Q: The target is an MmcQ-like protein from Actinomycetota: MTRDLLVQICLEQPEAIEDFPFGEHVSVFKVGGKMFALLPFGSDVVSVTVKCDPGKAESLRQKYSAVRASNFHKKHWNRVFLDGSIPLKEIQEWIEDSYDLVVDNLPKTLRSRLQQEIRDLGD
The starting nanobody, numbered sequentially, is: QVQLVQSGGGLVQAGGSLRLSCAASVRLSPGYDLGWYRQAPGKQRELVADILGDEPLYYADSGKGRFTISRDNAKNTVYLQMNRLKPEDTAVYYCHAGDILNPDLEAWGQGTQVTVSS

Predicted starting complex, target first:
């Protein structure tokens, strides 16, 4: 249930796709060929790993025990556990922020088109 | 467990180039993040670059445009190509491997000194 809602949030992002480059036990959500979220299957507590600016990432890890550094790229990626301590609305915002950060680094033409779509959704 | 053996490094003049290598003891799946960190005297260890699967994920601003991370799956090796080196790049460089799913699957290389003279 909660996992399915996170999948929906990820796929609602413009041109997002679900992929399994590391095997069927983890969903990887991409835009423009770049990863913005990872969502494992089969854990007791659902988690999602998202990209975040390093300063904010550190602040969130200090504020919430359910937010931990990812095993990779520890400064820019947080693993968020859906243990009930963090409102889903905040987690949704962090997924959207991750998507926006990834889009900001895409090639100019794709970046510009996707940024316009994001602004149109935000109205 | 995974063992990482580093090579490359040494003394180079400013403006020069080095390629650091890090060989894994076993075949690493695409789900391992491979990265390079560095630690200058008196500073904390910082991430320089990493690659997940065949996709570079991050380059530190301090080396952006000068450093390139790459991976050779046939040799189980990750590389850091460092061009236009500056004295500020002087540090011990460490390679790192971590599985994206299992936090206990992590390894560090032994470190290699890079010294850039002016």
């Amino acid at each position: 249930m909660t996992r399915d809602l996170l999948v929906q949030i990820c796929l609602e992002q413009p041109e997002a796709i679900e992929d399994f480059p590391f095997g069927e036990h983890v969903s990887v959500f991409k835009v423009g060929g770049k990863m913005f979220a990872l969502l494992p299957f089969g854990s007791d507590v659902v988690s999602v790993t998202v990209k975040c600016d390093p300063g904010k990432a550190e602040s969130l890890r200090q504020k919430y025990s359910a937010v931990r550094a990812s095993n990779f790229h520890k400064k820019h990626w947080n693993r968020v556990f859906l243990d009930g301590s963090i409102p889903l609305k905040e987690i949704q915002e962090w997924i959207e922020d991750s998507y926006d950060l990834v889009v900001d680094n895409l090639p100019k033409t794709l970046r510009s088109r996707l940024q316009q779509e994001i602004r149109d959704l935000g109205d | 467990q995974v063992q990482l053996v580093q090579s490359g490094g040494g003394l180079v003049q400013a403006g020069g180039s080095l390629r650091l290598s890090c060989a894994a003891s076993v075949r690493l799946s695409p789900g391992y993040d491979l990265g390079w960190y560095r630690q200058a005297p008196g500073k904390q260890r910082e991430l320089v670059a990493d690659i997940l699967g065949d996709e570079p994920l991050y380059y530190a601003d301090s080396g952006k445009g000068r450093f390139t991370i790459s991976r050779d799956n046939a040799k189980n090796t990750v590389y850091l190509q460092m061009n236009r080196l500056k004295p500020e790049d002087t540090a011990v460089y460490y390679c790192h491997a971590g599985d994206i799913l299992n936090p206990d699957l992590e390894a560090w290389g032994q470190g290699t000194q890079v010294t850039v003279s002016s």

A: All structures and outcomes here are a model's predictions, unverified by measurement.

Q: Binder Pro30 and Gly53 graze target Phe22, and binder Leu101 rests on target Pro40. What do Pro30→Met, Gly53→Met and Leu101→His do to the interaction?

A: They are predicted to loosen it, so the parent sequence stays. No reliable binding arrangement emerges to show why.

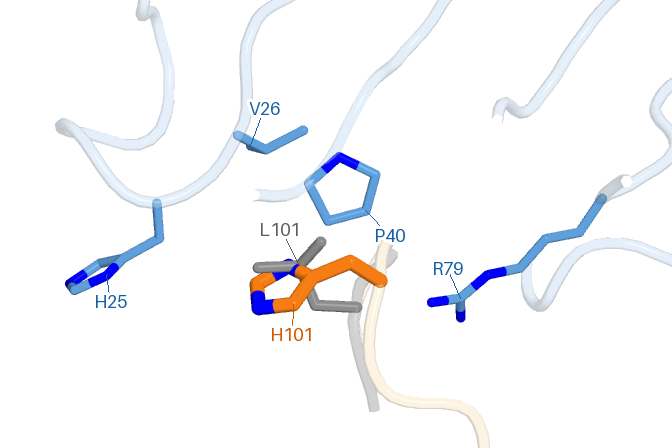
Leu101→His (old side chain gray, new orange) with target His25, Val26, Pro40 and Arg79 (blue). In every panel, a dashed line is a polar contact in that particular model; the text counts only contacts that most of the models share.

Q: Binder Gly31 and Leu105 brush target Phe22 and Asn71, respectively. Might a variant with Gly31→Thr and Leu105→Asp bind more poorly?

A: Yes, poorer binding is expected, and it is dropped. Its placement is too uncertain to explain the loss.

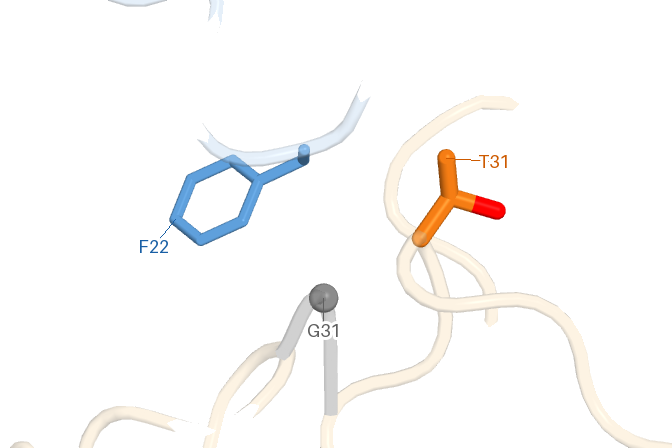
Gly31→Thr with target Phe22.

Q: Binder Pro30 skims target Pro21 and Phe22, while binder Tyr58 contacts target His73 and His76. Do Pro30→Leu and Tyr58→Val improve affinity?

A: No, predicted affinity is poorer, with no dependable structure to interpret. The parent sequence stands.

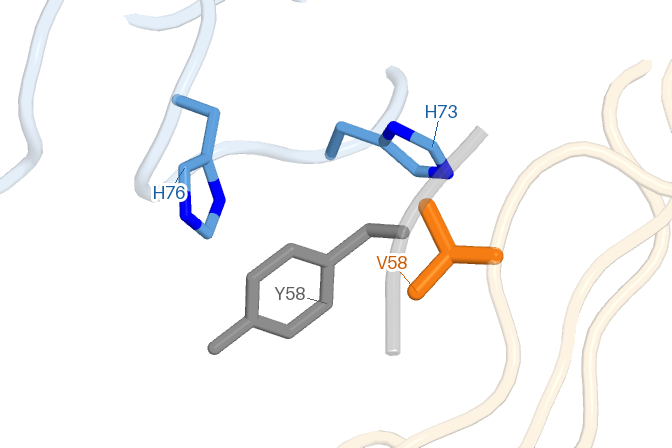
Tyr58→Val with target His73 and His76.

Q: Binder Leu57 lies against target Met35 and Phe72, and binder Glu106 forms a salt bridge with target Lys74. Would binding be better or worse after Leu57→Asn and Glu106→Asp?

A: Worse, the model suggests, so neither is kept. The geometry is unresolved, though the shorter aspartate might reach the lysine less easily.

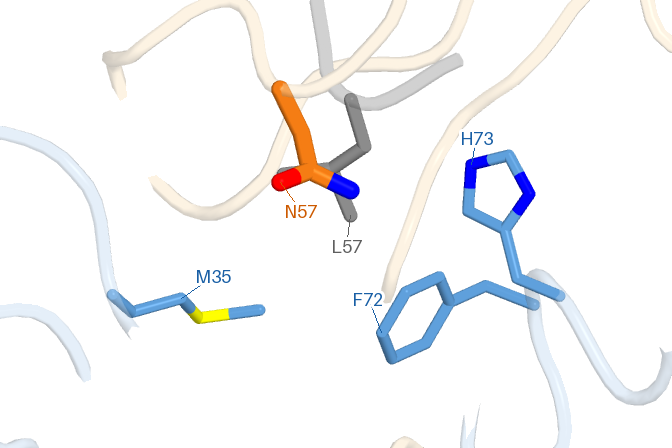
Leu57→Asn with target Met35, Phe72 and His73.

Q: Binder Asp33 and Leu57 both touch target Phe72, and binder Leu101 meets target Pro40. Are Asp33→Ser, Leu57→Glu and Leu101→Val favourable for binding?

A: Yes, favourable as modelled, and this becomes the parent sequence. Ser33 keeps its contact, while Glu57 makes a backbone hydrogen bond to target His73. Val101 touches target His25, Val26 and Pro40, with a backbone hydrogen bond to target Arg79. Those bonds may help, as may removing a charge beside an aromatic ring.

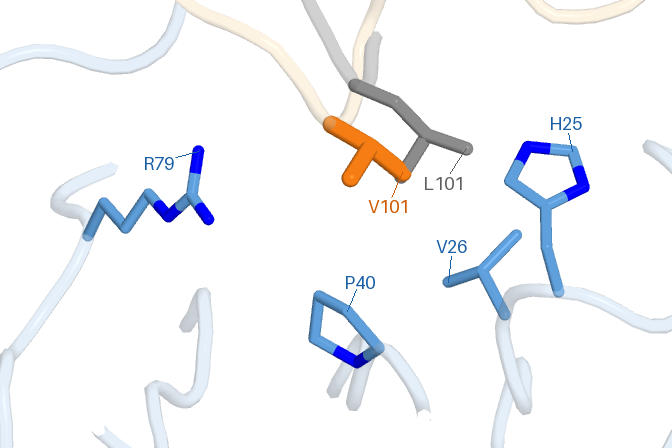
Leu101→Val with target His25, Val26, Pro40 and Arg79.

Q: Binder Gly31 grazes target Phe22, binder Tyr32 has no steady partner, and binder Tyr58 contacts target histidines. Should Gly31→Thr, Tyr32→Trp and Tyr58→Val weaken binding?

A: No, the prediction is far better binding, and all three carry forward. Thr31 settles against target Phe22, Val58 retains target His73, and Trp32 has no steady contact. Binder Asp50 gains a hydrogen bond to that histidine. Thr31 and Val58 both appear in earlier losing variants, so context probably matters.

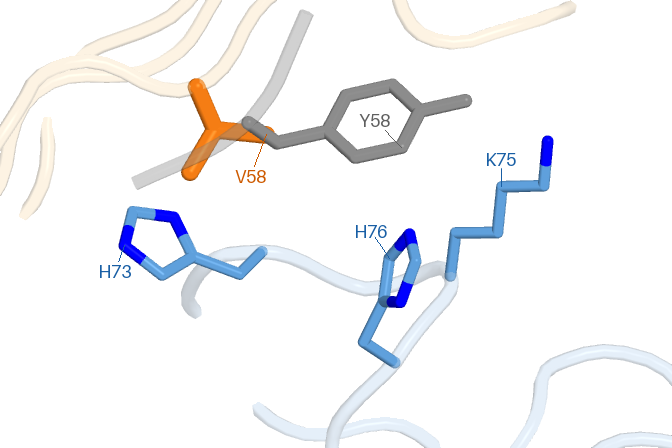
Tyr58→Val with target His73, Lys75 and His76.

Q: Binder Pro56 hardly reaches target Lys34 and His73, while binder Pro103 contacts target Asn71, Arg79 and Phe81. Do Pro56→Val and Pro103→Ile give better affinity than the parent sequence has?

A: Yes, computed affinity is better, and both are kept. Val56 meets target Phe22 and Phe72. Ile103 keeps the proline's contacts and adds target Arg68. Extra nonpolar packing may outweigh the loss of binder Asp50's hydrogen bond.

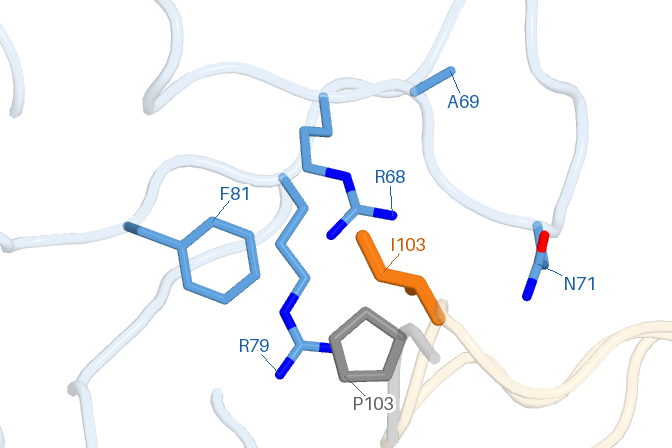
Pro103→Ile with target Arg68, Asn71, Arg79 and Phe81.

Q: Binder Ser33 touches target Phe72 and hydrogen-bonds to target Asn71's backbone, and binder Glu106 pairs with target Lys74. What do Ser33→Gln and Glu106→Arg do to the interaction?

A: They loosen it greatly in the model and are discarded. The binder sits differently, with both new residues on target Phe22. Repulsion between arginine and the target lysine could contribute.

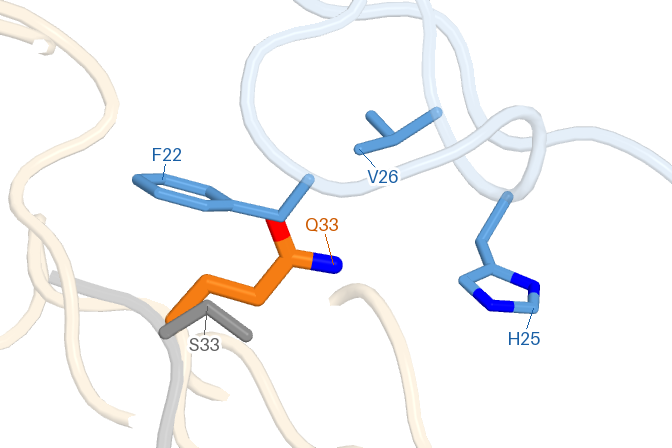
Ser33→Gln with target Phe22, His25 and Val26, the old binder overlaid on the new pose.

Q: Binder Thr31 brushes target Phe22 and Val26, while binder Ser33 and Asp50 touch target Phe72 and bond to the neighbouring backbone. Might Thr31→Lys, Ser33→Thr and Asp50→Glu make binding poorer?

A: Yes, much poorer binding is expected, so the parent sequence remains. The mutated positions largely keep their contacts, but binder Val56 and Val58 lose target Phe72. Larger side chains may crowd that ring.

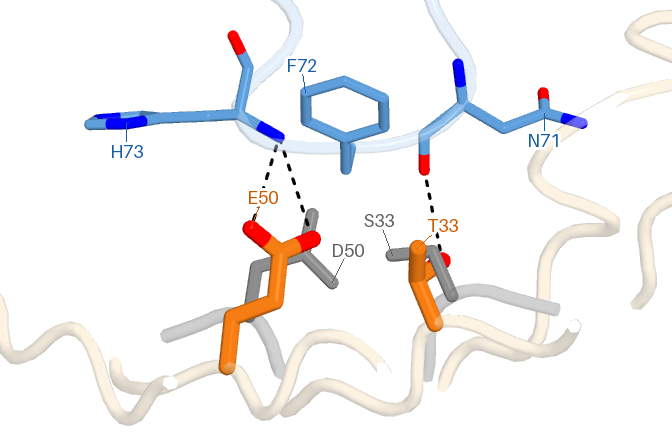
Asp50→Glu and Ser33→Thr with target Asn71, Phe72 and His73.

Q: Binder Ser33 and Val58 contact target Phe72, and binder Gly98 skims target Asn71. Do Ser33→Trp, Val58→His and Gly98→Tyr raise affinity?

A: No, predicted affinity is far poorer, and none is kept. The binder shifts, putting Trp33 and Tyr98 against target Pro21, and His58 against target His25. The previous arrangement probably lacks room for these rings.

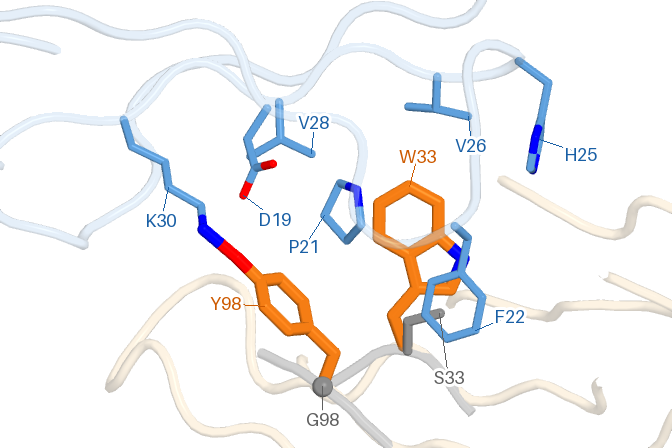
Ser33→Trp and Gly98→Tyr with target Pro21, Phe22, Val26 and Lys30, the old binder overlaid on the new pose.

Q: Binder Leu52 and Val58 share target Phe72, while binder Ile103 lies along target Arg68, Arg79 and Phe81. Are Leu52→Ile, Val58→Ile and Ile103→Leu favourable?

A: No, they are modelled as strongly unfavourable and are dropped. No trustworthy complex results. All three remain hydrophobic, so shape may be the problem.

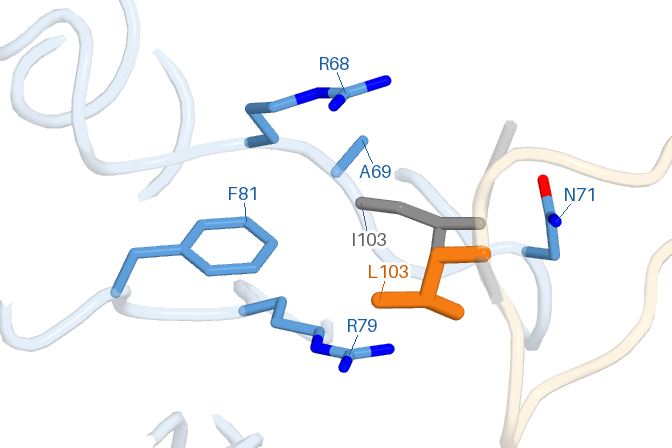
Ile103→Leu with target Arg68, Arg79 and Phe81, the variant overlaid on the earlier pose.

Q: Binder Val56 touches target Phe22 and Phe72, and binder Asp104 and Glu106 pair with target Arg68 and Lys74. Should a variant with Val56→Tyr, Asp104→Trp and Glu106→Gln bind worse?

A: Yes, far worse by prediction, leaving the parent sequence unchanged. Its placement is uncertain, but removing both salt-bridging charges is a plausible cost.

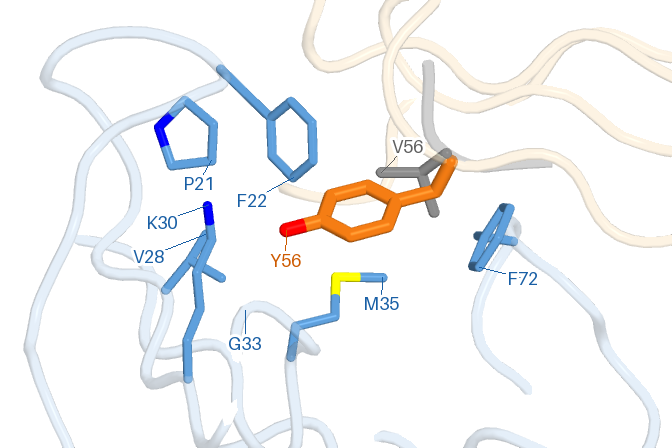
Val56→Tyr with target Phe22, Met35 and Phe72, the variant overlaid on the earlier pose.

Q: Binder Pro30 now rests on target Phe22, and binder Leu105 grazes target Asn71. Would binding be better or worse after Pro30→Leu and Leu105→Asp?

A: Better, the model predicts, and both join the parent sequence, although each appears in an earlier losing variant. The new residues keep the same partners, so the contacts do not explain the gain.

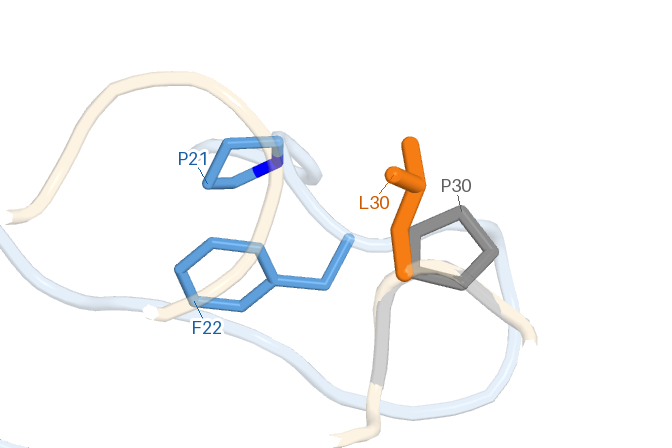
Pro30→Leu with target Pro21 and Phe22.

Q: Binder Ile51 brushes target Phe72, and binder Ile103 contacts target Arg68, Asn71 and Arg79. What do Ile51→Leu and Ile103→Leu do to the interaction?

A: They are predicted to loosen it sharply and are discarded. Leu103 adds target Ser70 and Phe81, while binder Val101 loses target Val26. These small differences hardly account for the drop.

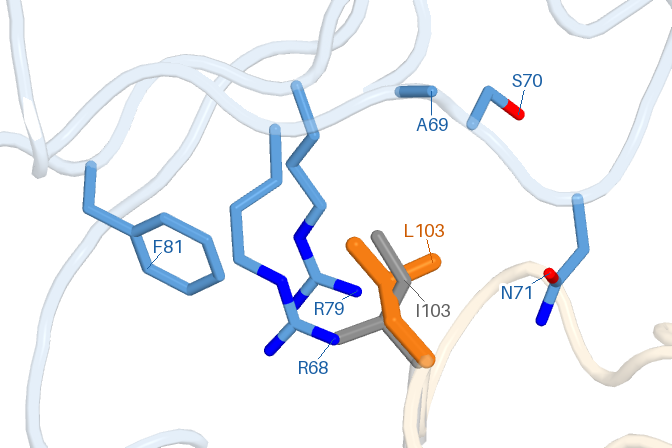
Ile103→Leu with target Arg68, Ser70, Arg79 and Phe81.

Q: Binder Leu52 nestles against target Phe22, Met35 and Phe72. Binder Asn102 skims target Asn71 and Arg79, which binder Ile103 also contacts. Might Leu52→Glu, Asn102→Gly and Ile103→Arg weaken binding?

A: Yes, far weaker binding is expected, so none carries forward. The arrangement is unresolved, but a charge in a hydrophobic patch and an arginine beside target arginines could both hurt.

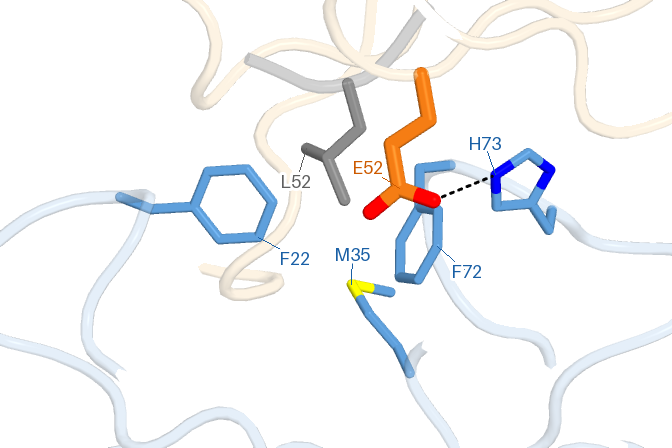
Leu52→Glu with target Phe22, Met35 and Phe72.

Q: With those same contacts, and binder Thr31 grazing target Phe22 and Val26, do Thr31→Gly, Leu52→Tyr and Ile103→Val improve affinity?

A: No, computed affinity is much poorer, and the parent sequence holds. Tyrosine may be too bulky or valine too short, but there is no reliable structure to judge by.

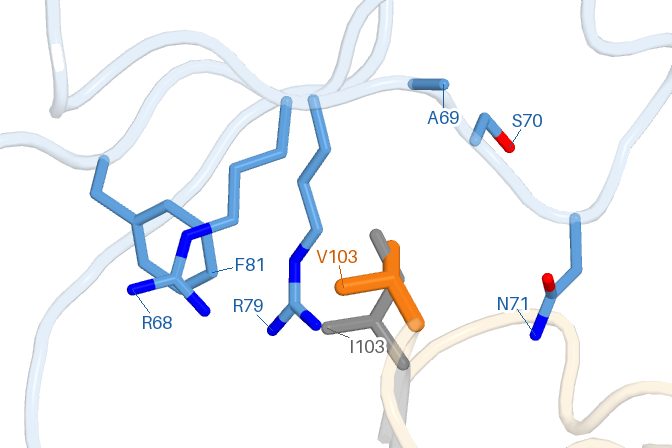
Ile103→Val with target Arg68, Asn71, Arg79 and Phe81.

Q: Which design is best overall?

A: The one combining Pro30→Leu, Gly31→Thr, Tyr32→Trp, Asp33→Ser, Pro56→Val, Leu57→Glu, Tyr58→Val, Leu101→Val, Pro103→Ile and Leu105→Asp. It has a confidently modelled interface and is predicted to bind far better than the start: QVQLVQSGGGLVQAGGSLRLSCAASVRLSLTWSLGWYRQAPGKQRELVADILGDEVEVYADSGKGRFTISRDNAKNTVYLQMNRLKPEDTAVYYCHAGDIVNIDDEAWGQGTQVTVSS

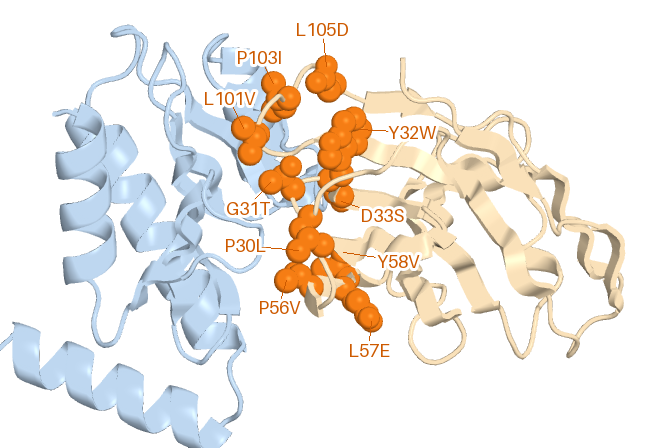
The final complex, target pale blue and binder pale orange, with side chains that differ from the start as orange spheres.

Q: What does this target want from a binder?

A: The predictions favour modest aliphatic side chains around target Phe22 and Phe72, supplied by binder Leu30, Leu52, Val56, Val58 and Ile100, with short polar Ser33 and Asp50 alongside. In the binder's third binding loop, Asp99 and Ile103 make backbone hydrogen bonds to target Asn71, as binder Ile100 and Val101 do to target Arg79. Acidic residues at binder positions 104 and 106 complement target Arg68 and Lys74.

The predictions disfavour variants that enlarge binder Ser33 or replace its Leu52, Ile103 or Glu106, even conservatively. Because every variant combines mutations, these preferences remain inferences.